The target is a glyoxalase/bleomycin resistance protein/dioxygenase.

Target sequence: MIKIKTLDHLVLTVKSIPKTIDFYEKILGFKSTSFIPAKDPSAQPRTALLFGSMKINLHPADAPYKPYANVPLPGTADLCFILDDINSTTKDIPQVIEFLNKNNIPIESGPVNTTGANGRMLSVYIRDPDLNLIEIAKYE

Starting binder sequence: GLIDFRSDANHKKFKKYEKEYNKLVREYGKAKKSGKDSKKEQEKIIKKMEKIVEKSAPYELFGREMENNFKELLR

Predicted starting complex, target first:
């Protein structure tokens, strides 16, 4: 019987890697790494976005890296990220909303009460550059 | 000690090591294609990469990504 411990990473297929880096670093505080693949030292670097103890690998939509998802298209993701209220200057969802407004990021929905894997949350919803749905949440 | 990789300043410092490391990866690939006459050059490049991997190690997850790339490169 196979048992899974956790999700290690996921992949986003994106229209523009530079625009995705800019959004996730500037708005969500992710940090990028980019490394030339070891098996092809002549190739372009591949990018990951790091946050907490996890990563998101980026594939360019016009040339996704094999093997890739069956439908490797921008805008297909619906993700929920939990606010790190210890390390953020924004300590709660109202402050997150203030930050988003200051940076001219449209808020699609919220603040709204939601339910996550570990109970009740307060959430706000935005879109990233590929129109993926991004929920920013804080547990009660 | 450990370097807080979540800080913009520390991330900017890591990106300098990352850029230098990637340049060396490309140089190593070119040297490897030159065959036996480049073995001493390959060893010099590997030593330079080892130093950068060592300097990057305190950056935790970032340094781990570079170290994993380096290990795979040498396989």
């Amino acid at each position: 019987m196979i048992k899974i411990k956790t999700l290690d990473h996921l992949v986003l297929t994106v229209k523009s890697i530079p625009k995705t880096i800019d959004f996730y670093e500037k708005i969500l505080g992710f940090k990028s790494t980019s490394f030339i693949p070891a098996k092809d030292p002549s190739a372009q670097p591949r990018t990951a976005l790091l946050f907490g103890s996890m990563k998101i690998n980026l594939h360019p939509a016009d040339a996704p890296y094999k093997p890739y998802a069956n439908v490797p298209l921008p805008g297909t993701a619906d993700l929920c990220f939990i606010l790190d209220d210890i390390n953020s200057t924004t300590k709660d969802i109202p402050q997150v909303i203030e930050f988003l407004n200051k940076n001219n990021i449209p808020i699609e929905s919220g603040p709204v009460n939601t339910t996550g894997a570990n109970g009740r949350m307060l959430s706000v919803y935005i879109r990233d550059p590929d129109l993926n749905l991004i929920e920013i949440a804080k547990y009660e | 000690g450990l370097i807080d990789f979540r800080s913009d300043a520390n991330h900017k410092k890591f990106k300098k090591y990352e850029k230098e490391y990637n340049k060396l990866v490309r140089e190593y690939g070119k040297a490897k294609k030159s065959g036996k006459d480049s073995k001493k050059e390959q060893e010099k490049i590997i030593k330079k990469m080892e130093k950068i991997v060592e300097k990057s190690a305190p950056y935790e997850l970032f340094g781990r990504e570079m170290e994993n790339n380096f290990k795979e490169l040498l396989r």

All structures and binding changes described here are computational predictions, not measurements.

## Variant 1

Do the binder mutations p.Arg6Glu and p.Gly29Leu leave predicted binding intact? No, they impair it. Arg6, in the binder's opening loop, hydrogen-bonds to target Asn87. Glutamate loses that bond and brings a negative charge near target Asp84, a likely source of repulsion. In helix 1, Leu29 rests against target Pro41, which glycine only grazed, but binder Val25 loses Pro41 and binder Phe14 loses target Phe35. The starting binder remains the working design.

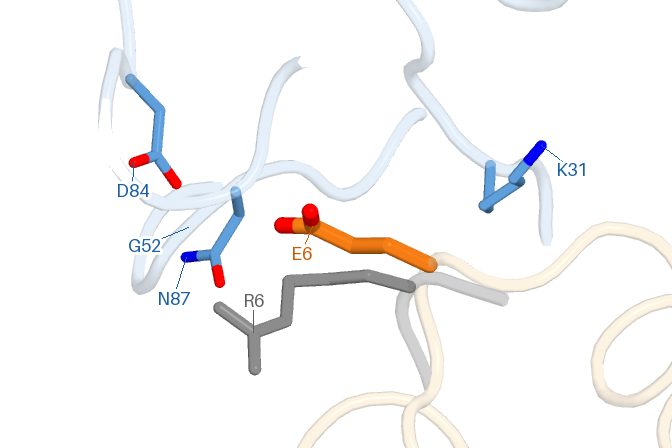
The p.Arg6Glu site near target Asp84 and Asn87, with the old side chain gray, the new one orange and target residues blue. Dashes in these pictures mark polar contacts in a single prediction; the text follows the consensus of the predictions, so the two can differ.

## Variant 2

Are p.Asn22Tyr and p.Arg26Lys, both in helix 1, good or bad for predicted binding? Very bad. Asn22 hydrogen-bonds to the target backbone at Ser34 and Ile36, and Arg26 does so at Pro41, Ser42 and Ala43. Tyrosine and lysine still touch the target but make none of these bonds, and binder Phe14, Glu18 and Tyr21 lose target Phe35. The original amide and guanidinium groups probably anchor the helix by bridging backbone atoms.

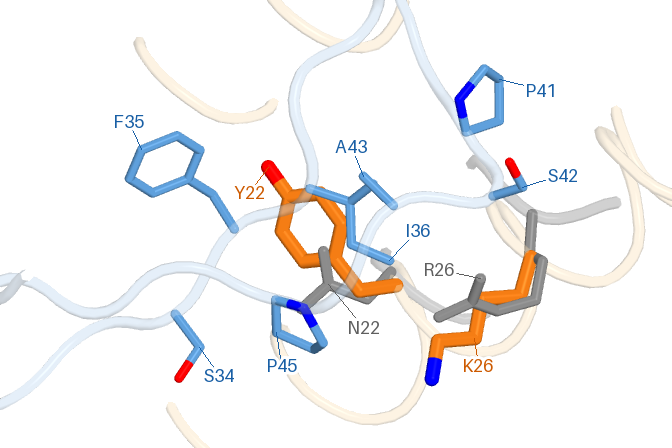
Mutations p.Asn22Tyr and p.Arg26Lys beside target Ser34 to Ile36 and Pro41 to Ala43.

## Variant 3

In the model, do p.Val25Ser and p.Leu73Ala tighten or loosen the complex? They loosen it. Ser25 trades valine's nonpolar contact with target Ile36 and Pro41 for a hydrogen bond to the Ile36 backbone. In helix 3, Ala73 hardly reaches target Ala38, where leucine sat snugly. Binder Arg26 and Asn69 each lose a bond to the target backbone, and the new contacts apparently fail to compensate.

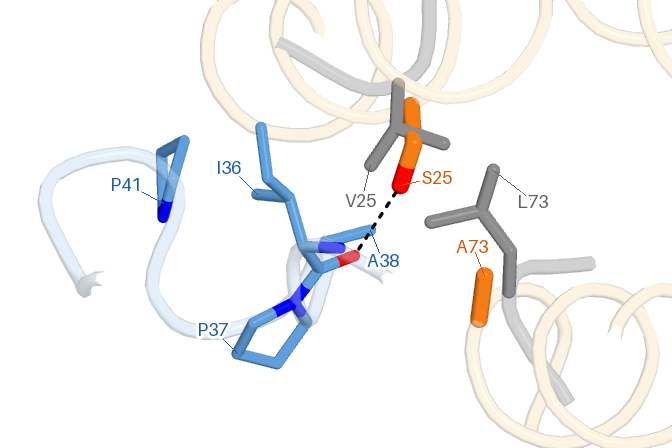
Mutations p.Val25Ser and p.Leu73Ala near target Ile36, Ala38 and Pro41.

## Variant 4

Is predicted binding preserved with p.Leu61Asn and p.Glu72Gln in helix 3? No, it weakens. Leu61 lies against target Leu50 and Ser53. Asparagine keeps Leu50 and bonds to the target's Gly52 backbone, but gives up Ser53. Gln72 only brushes target Ala38, which glutamate contacted. A polar amide may be a poor partner for the target's leucine, though either mutation could be responsible.

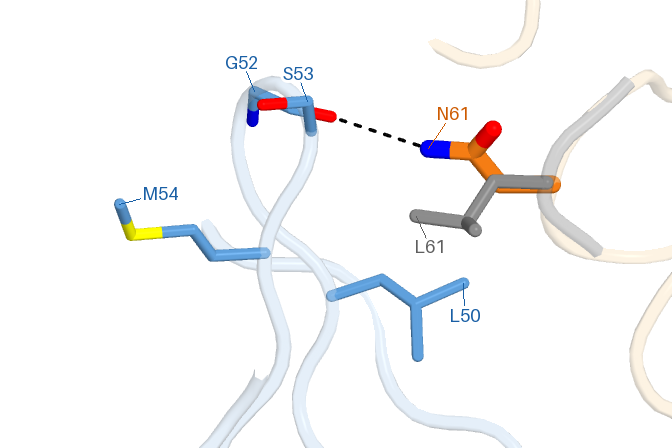
Mutation p.Leu61Asn with target Leu50, Gly52 and Ser53.

## Variant 5

Should p.Lys15Val and p.Val25Tyr in helix 1 help or harm binding? They are predicted to harm it greatly. Valine cannot reproduce Lys15's hydrogen bond to target Ser32, and tyrosine may be too bulky for Val25's place against target Ile36 and Pro41. The model finds no reliable binding arrangement, so both explanations are conjecture.

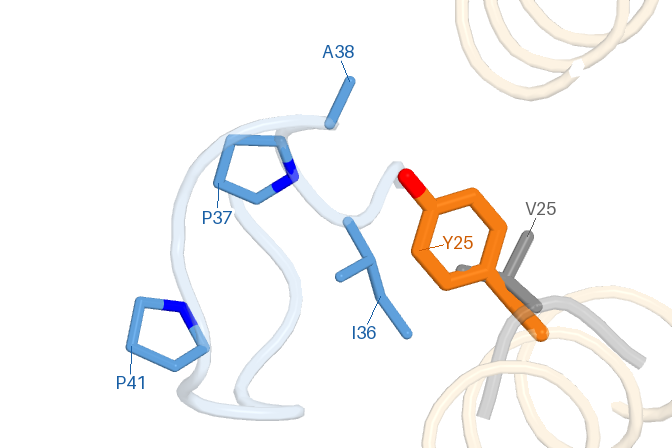
Mutation p.Val25Tyr near target Ile36 and Pro41.

## Variant 6

Is the modelled complex tighter or looser with p.Glu65Phe and p.Glu72Gln? Looser. Glu65, in helix 3, touches target Phe35 and forms a salt bridge with target Lys55. Phenylalanine lies against target Thr33, Leu50 and Lys55 but cannot pair with the charge, a plausible cost. Gln72 again has little contact with target Ala38 and may share the blame.

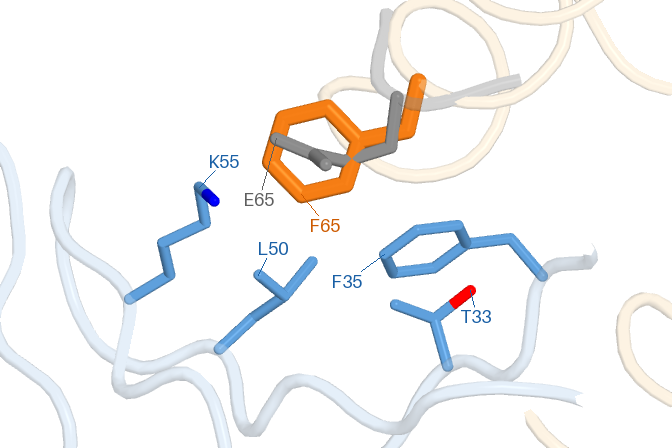
Mutation p.Glu65Phe among target Thr33, Phe35, Leu50 and Lys55.

## Variant 7

Does predicted binding survive p.Glu18Arg and p.Tyr21Asp in helix 1? No, it falls sharply. Glu18 lies along the target strand from Thr33 to Phe35 and hydrogen-bonds to the Ser34 backbone, while Tyr21 leans on target Phe35. Reversing one charge and swapping a ring for a carboxylate probably spoils this fit, but no trustworthy arrangement emerges to show how.

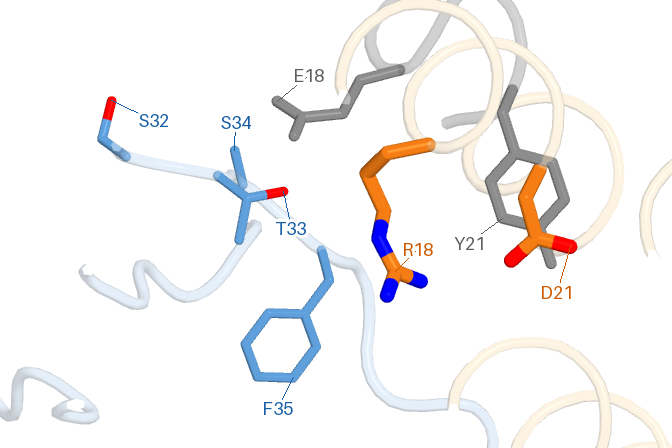
Mutations p.Glu18Arg and p.Tyr21Asp beside target Thr33, Ser34 and Phe35.

## Variant 8

Are p.Arg6Gln and p.Val25Ala good or bad for modelled binding? Neither, as it stays about the same. Gln6 gives up target Asn87, instead touching target Phe51 and bonding to the Gly52 backbone. Ala25 only skims target Ile36 and Pro41. Either both mutations are tolerated or a gain offsets a loss, so neither original side chain seems indispensable. The working design is still the starting binder.

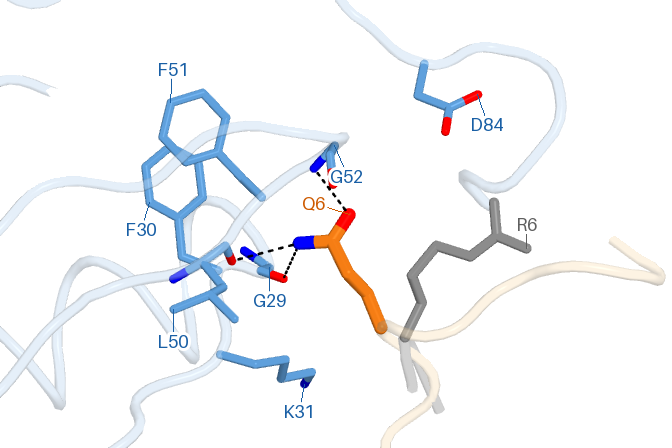
Mutation p.Arg6Gln near target Phe51, Gly52 and Asp84.

## Variant 9

Do p.Asn22Ser and p.Leu73Gln tighten or loosen the computed complex? They loosen it greatly. Serine appears too short to make Asn22's bonds to the target backbone at Ser34 and Ile36. Gln73 keeps contact with target Ala38 and adds a bond to the Ile36 backbone, without rescuing the variant. Both larger and smaller replacements for Asn22 have now accompanied large losses, though never alone.

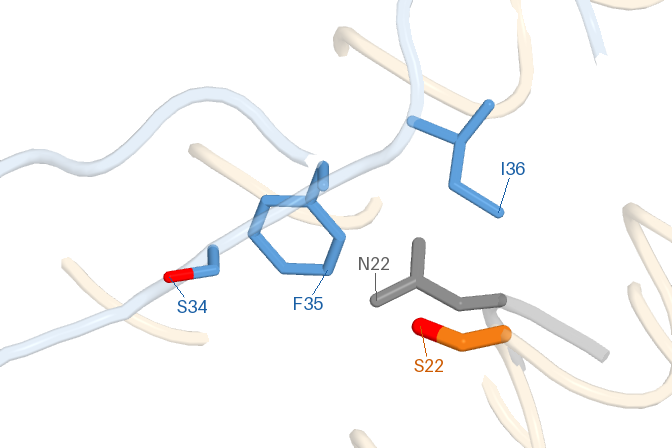
Mutation p.Asn22Ser with target Ser34, Phe35 and Ile36.

## Variant 10

Do p.Phe62Leu and p.Glu72Asp in helix 3 leave predicted binding intact? Yes, and they improve it. Phe62 spans target Lys31, Thr33 and Leu50, whereas leucine touches only Thr33, and Asp72 scarcely reaches target Ala38. However, binder Phe5 now meets target Lys31, and binder Glu65 gains target Thr33 and Leu50. Removing the ring may let these neighbors settle closer, although the mutations' effects cannot be separated. Both enter the working design.

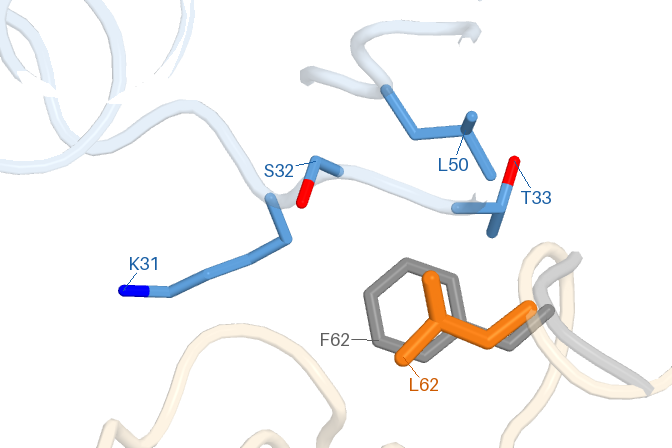
Mutation p.Phe62Leu beside target Lys31, Thr33 and Leu50.

## Variant 11

Are p.Glu65Leu and p.Asn69Leu in helix 3 good or bad for predicted binding? Bad, compared with the updated working design. Leu65 retains target Leu50 but loses Thr33, Phe35 and the salt bridge to Lys55. Leu69 exchanges a hydrogen bond to the target's Ile36 backbone for contact with Phe35. As in variant 6, nonpolar surface seems a poor substitute for the charge pair.

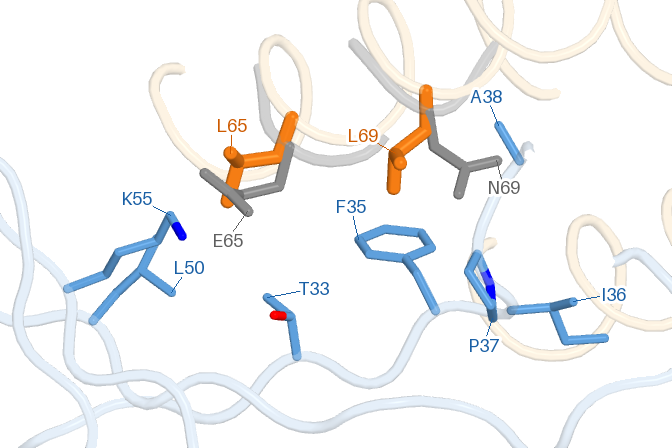
Mutations p.Glu65Leu and p.Asn69Leu near target Phe35, Ile36, Leu50 and Lys55.

## Variant 12

In the model, do p.Phe5Ser and p.Leu62Arg tighten or loosen the complex? They loosen it. In the opening loop, Ser5 has no lasting target contact, whereas phenylalanine rested on target Lys31. Arg62 keeps target Thr33 and reaches Lys31, perhaps unfavorably, since both side chains are positive. Binder Arg6 also loses a salt bridge that it makes with target Asp84 in the working design.

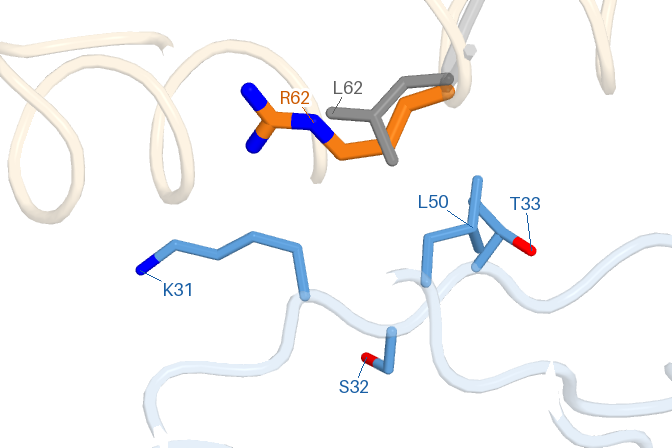
Mutation p.Leu62Arg with target Lys31 and Thr33.

## Variant 13

Does computed binding withstand p.Tyr21Met and p.Glu65Leu? No, it drops steeply. Met21 fails to hold tyrosine's contact with target Phe35, and Leu65 again forfeits both Phe35 and the salt bridge to target Lys55. Binder Phe14 and Glu18 lose Phe35 too. The loss exceeds that of variant 11, which shares Leu65, suggesting that the ring at position 21 matters.

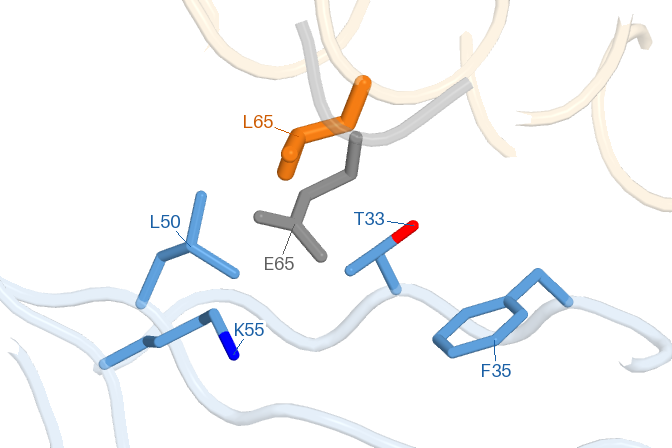
Mutation p.Glu65Leu among target Thr33, Phe35, Leu50 and Lys55.

## Variant 14

Are p.Glu18Asp and p.Leu61Lys expected to help or harm binding? To harm it severely. Aspartate keeps Glu18's charge but may be too short to reach the target's Ser34 backbone. Lysine puts a charge where Leu61 met the nonpolar target Leu50. The model cannot place this binder with confidence, so the cause stays uncertain.

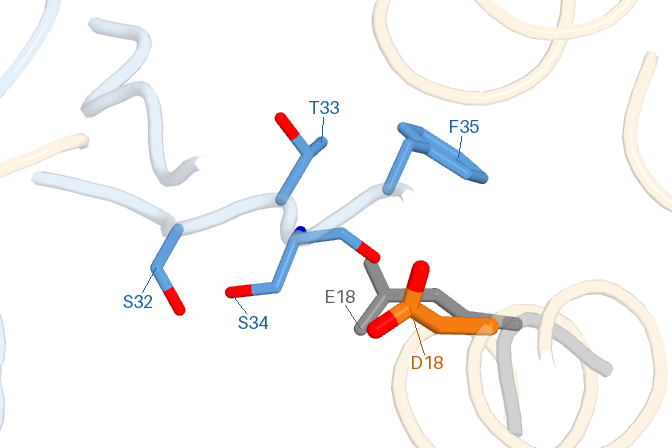
Mutation p.Glu18Asp near target Thr33 to Phe35, with the variant laid onto the earlier design's pose.

## Variant 15

Is the predicted complex tighter or looser with p.Phe5Tyr and p.Asn69Tyr? Tighter. Tyr5 keeps target Lys31, adds Leu50 and Phe51, and hydrogen-bonds to the target backbone at Phe51 and Gly52, plausibly through its new hydroxyl. Tyr69 surrenders asparagine's backbone bond but spreads over target Phe35, Ile36 and Pro37, a nonpolar surface suited to a ring. Either or both may supply the gain, and both join the working design.

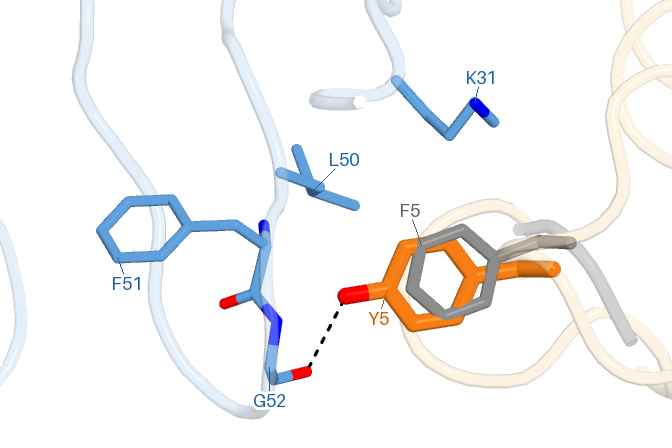
Mutation p.Phe5Tyr with target Lys31, Leu50, Phe51 and Gly52.

## Variant 16

Do p.Tyr5Gln and p.Leu61Met leave modelled binding intact? No, they impair it relative to the new working design. Gln5 keeps none of tyrosine's contacts with the target. Met61 preserves leucine's contacts with target Leu50 and Ser53 and adds Met54. The loss at position 5 is therefore the likelier cause: a hydrogen-bonding group without the ring seems insufficient.

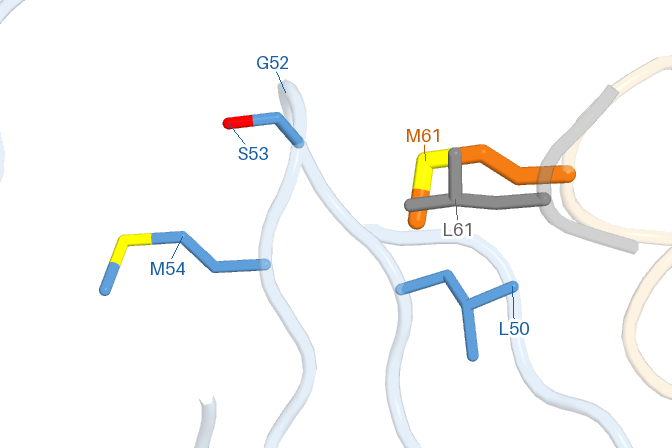
Mutation p.Leu61Met beside target Leu50, Ser53 and Met54.

## Variant 17

Are p.Tyr5Trp and p.Tyr21His good or bad for predicted binding? Very bad. Both new side chains are aromatic, yet neither stays in contact with the target. The binder shifts, its Leu61 and Leu62 leave target Leu50, and its Arg26 loses the bond to target Ala43. Ring size and shape probably matter, with tryptophan bulkier than tyrosine and histidine smaller and more polar.

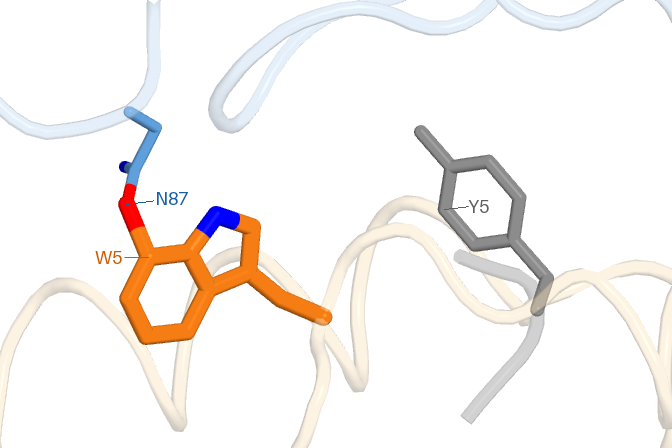
Mutation p.Tyr5Trp with target Asn87, the old binder laid onto the new pose.

## The final design

The best design overall is variant 15, which carries p.Phe5Tyr, p.Phe62Leu, p.Asn69Tyr and p.Glu72Asp. It is predicted to bind far better than the starting binder, and its interface is modelled with confidence.

Final binder sequence: GLIDYRSDANHKKFKKYEKEYNKLVREYGKAKKSGKDSKKEQEKIIKKMEKIVEKSAPYELLGREMENYFKDLLR

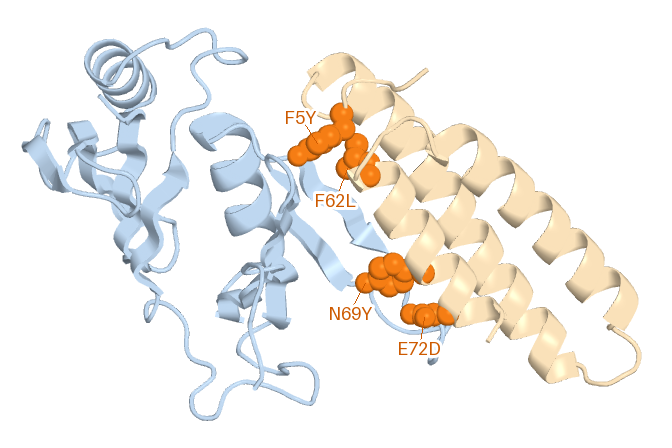
The final complex, with the target pale blue, the binder pale orange and side chains that differ from the start as orange spheres.

## What this target wants

Because the mutations come in pairs, preferences at single positions are inferences. The predictions favor a binder that surrounds target Phe35, here with Phe14, Tyr21, Met66 and Tyr69, and hydrogen-bonds to the nearby target backbone. Those bonds call for glutamate at binder position 18, asparagine at 22 and arginine at 26. Even similar replacements at 18 and 26 accompany large predicted losses.

Around target Leu50, the predictions favor leucines at binder positions 61 and 62, and a tyrosine at 5 that combines ring contact with backbone bonds. They also favor complementary charges: binder Glu65 with target Lys55, and, in the final model, binder Asp8 with target Lys31 and binder Arg6 with target Asp84. Position 6 appears to tolerate glutamine, and position 25 suits a small nonpolar side chain.

The predictions argue against like charges near target Asp84 or Lys31, polar side chains at binder position 61, a bulky ring at 25, replacing the tyrosines at 5 or 21, and trading Glu65's salt bridge for nonpolar contact.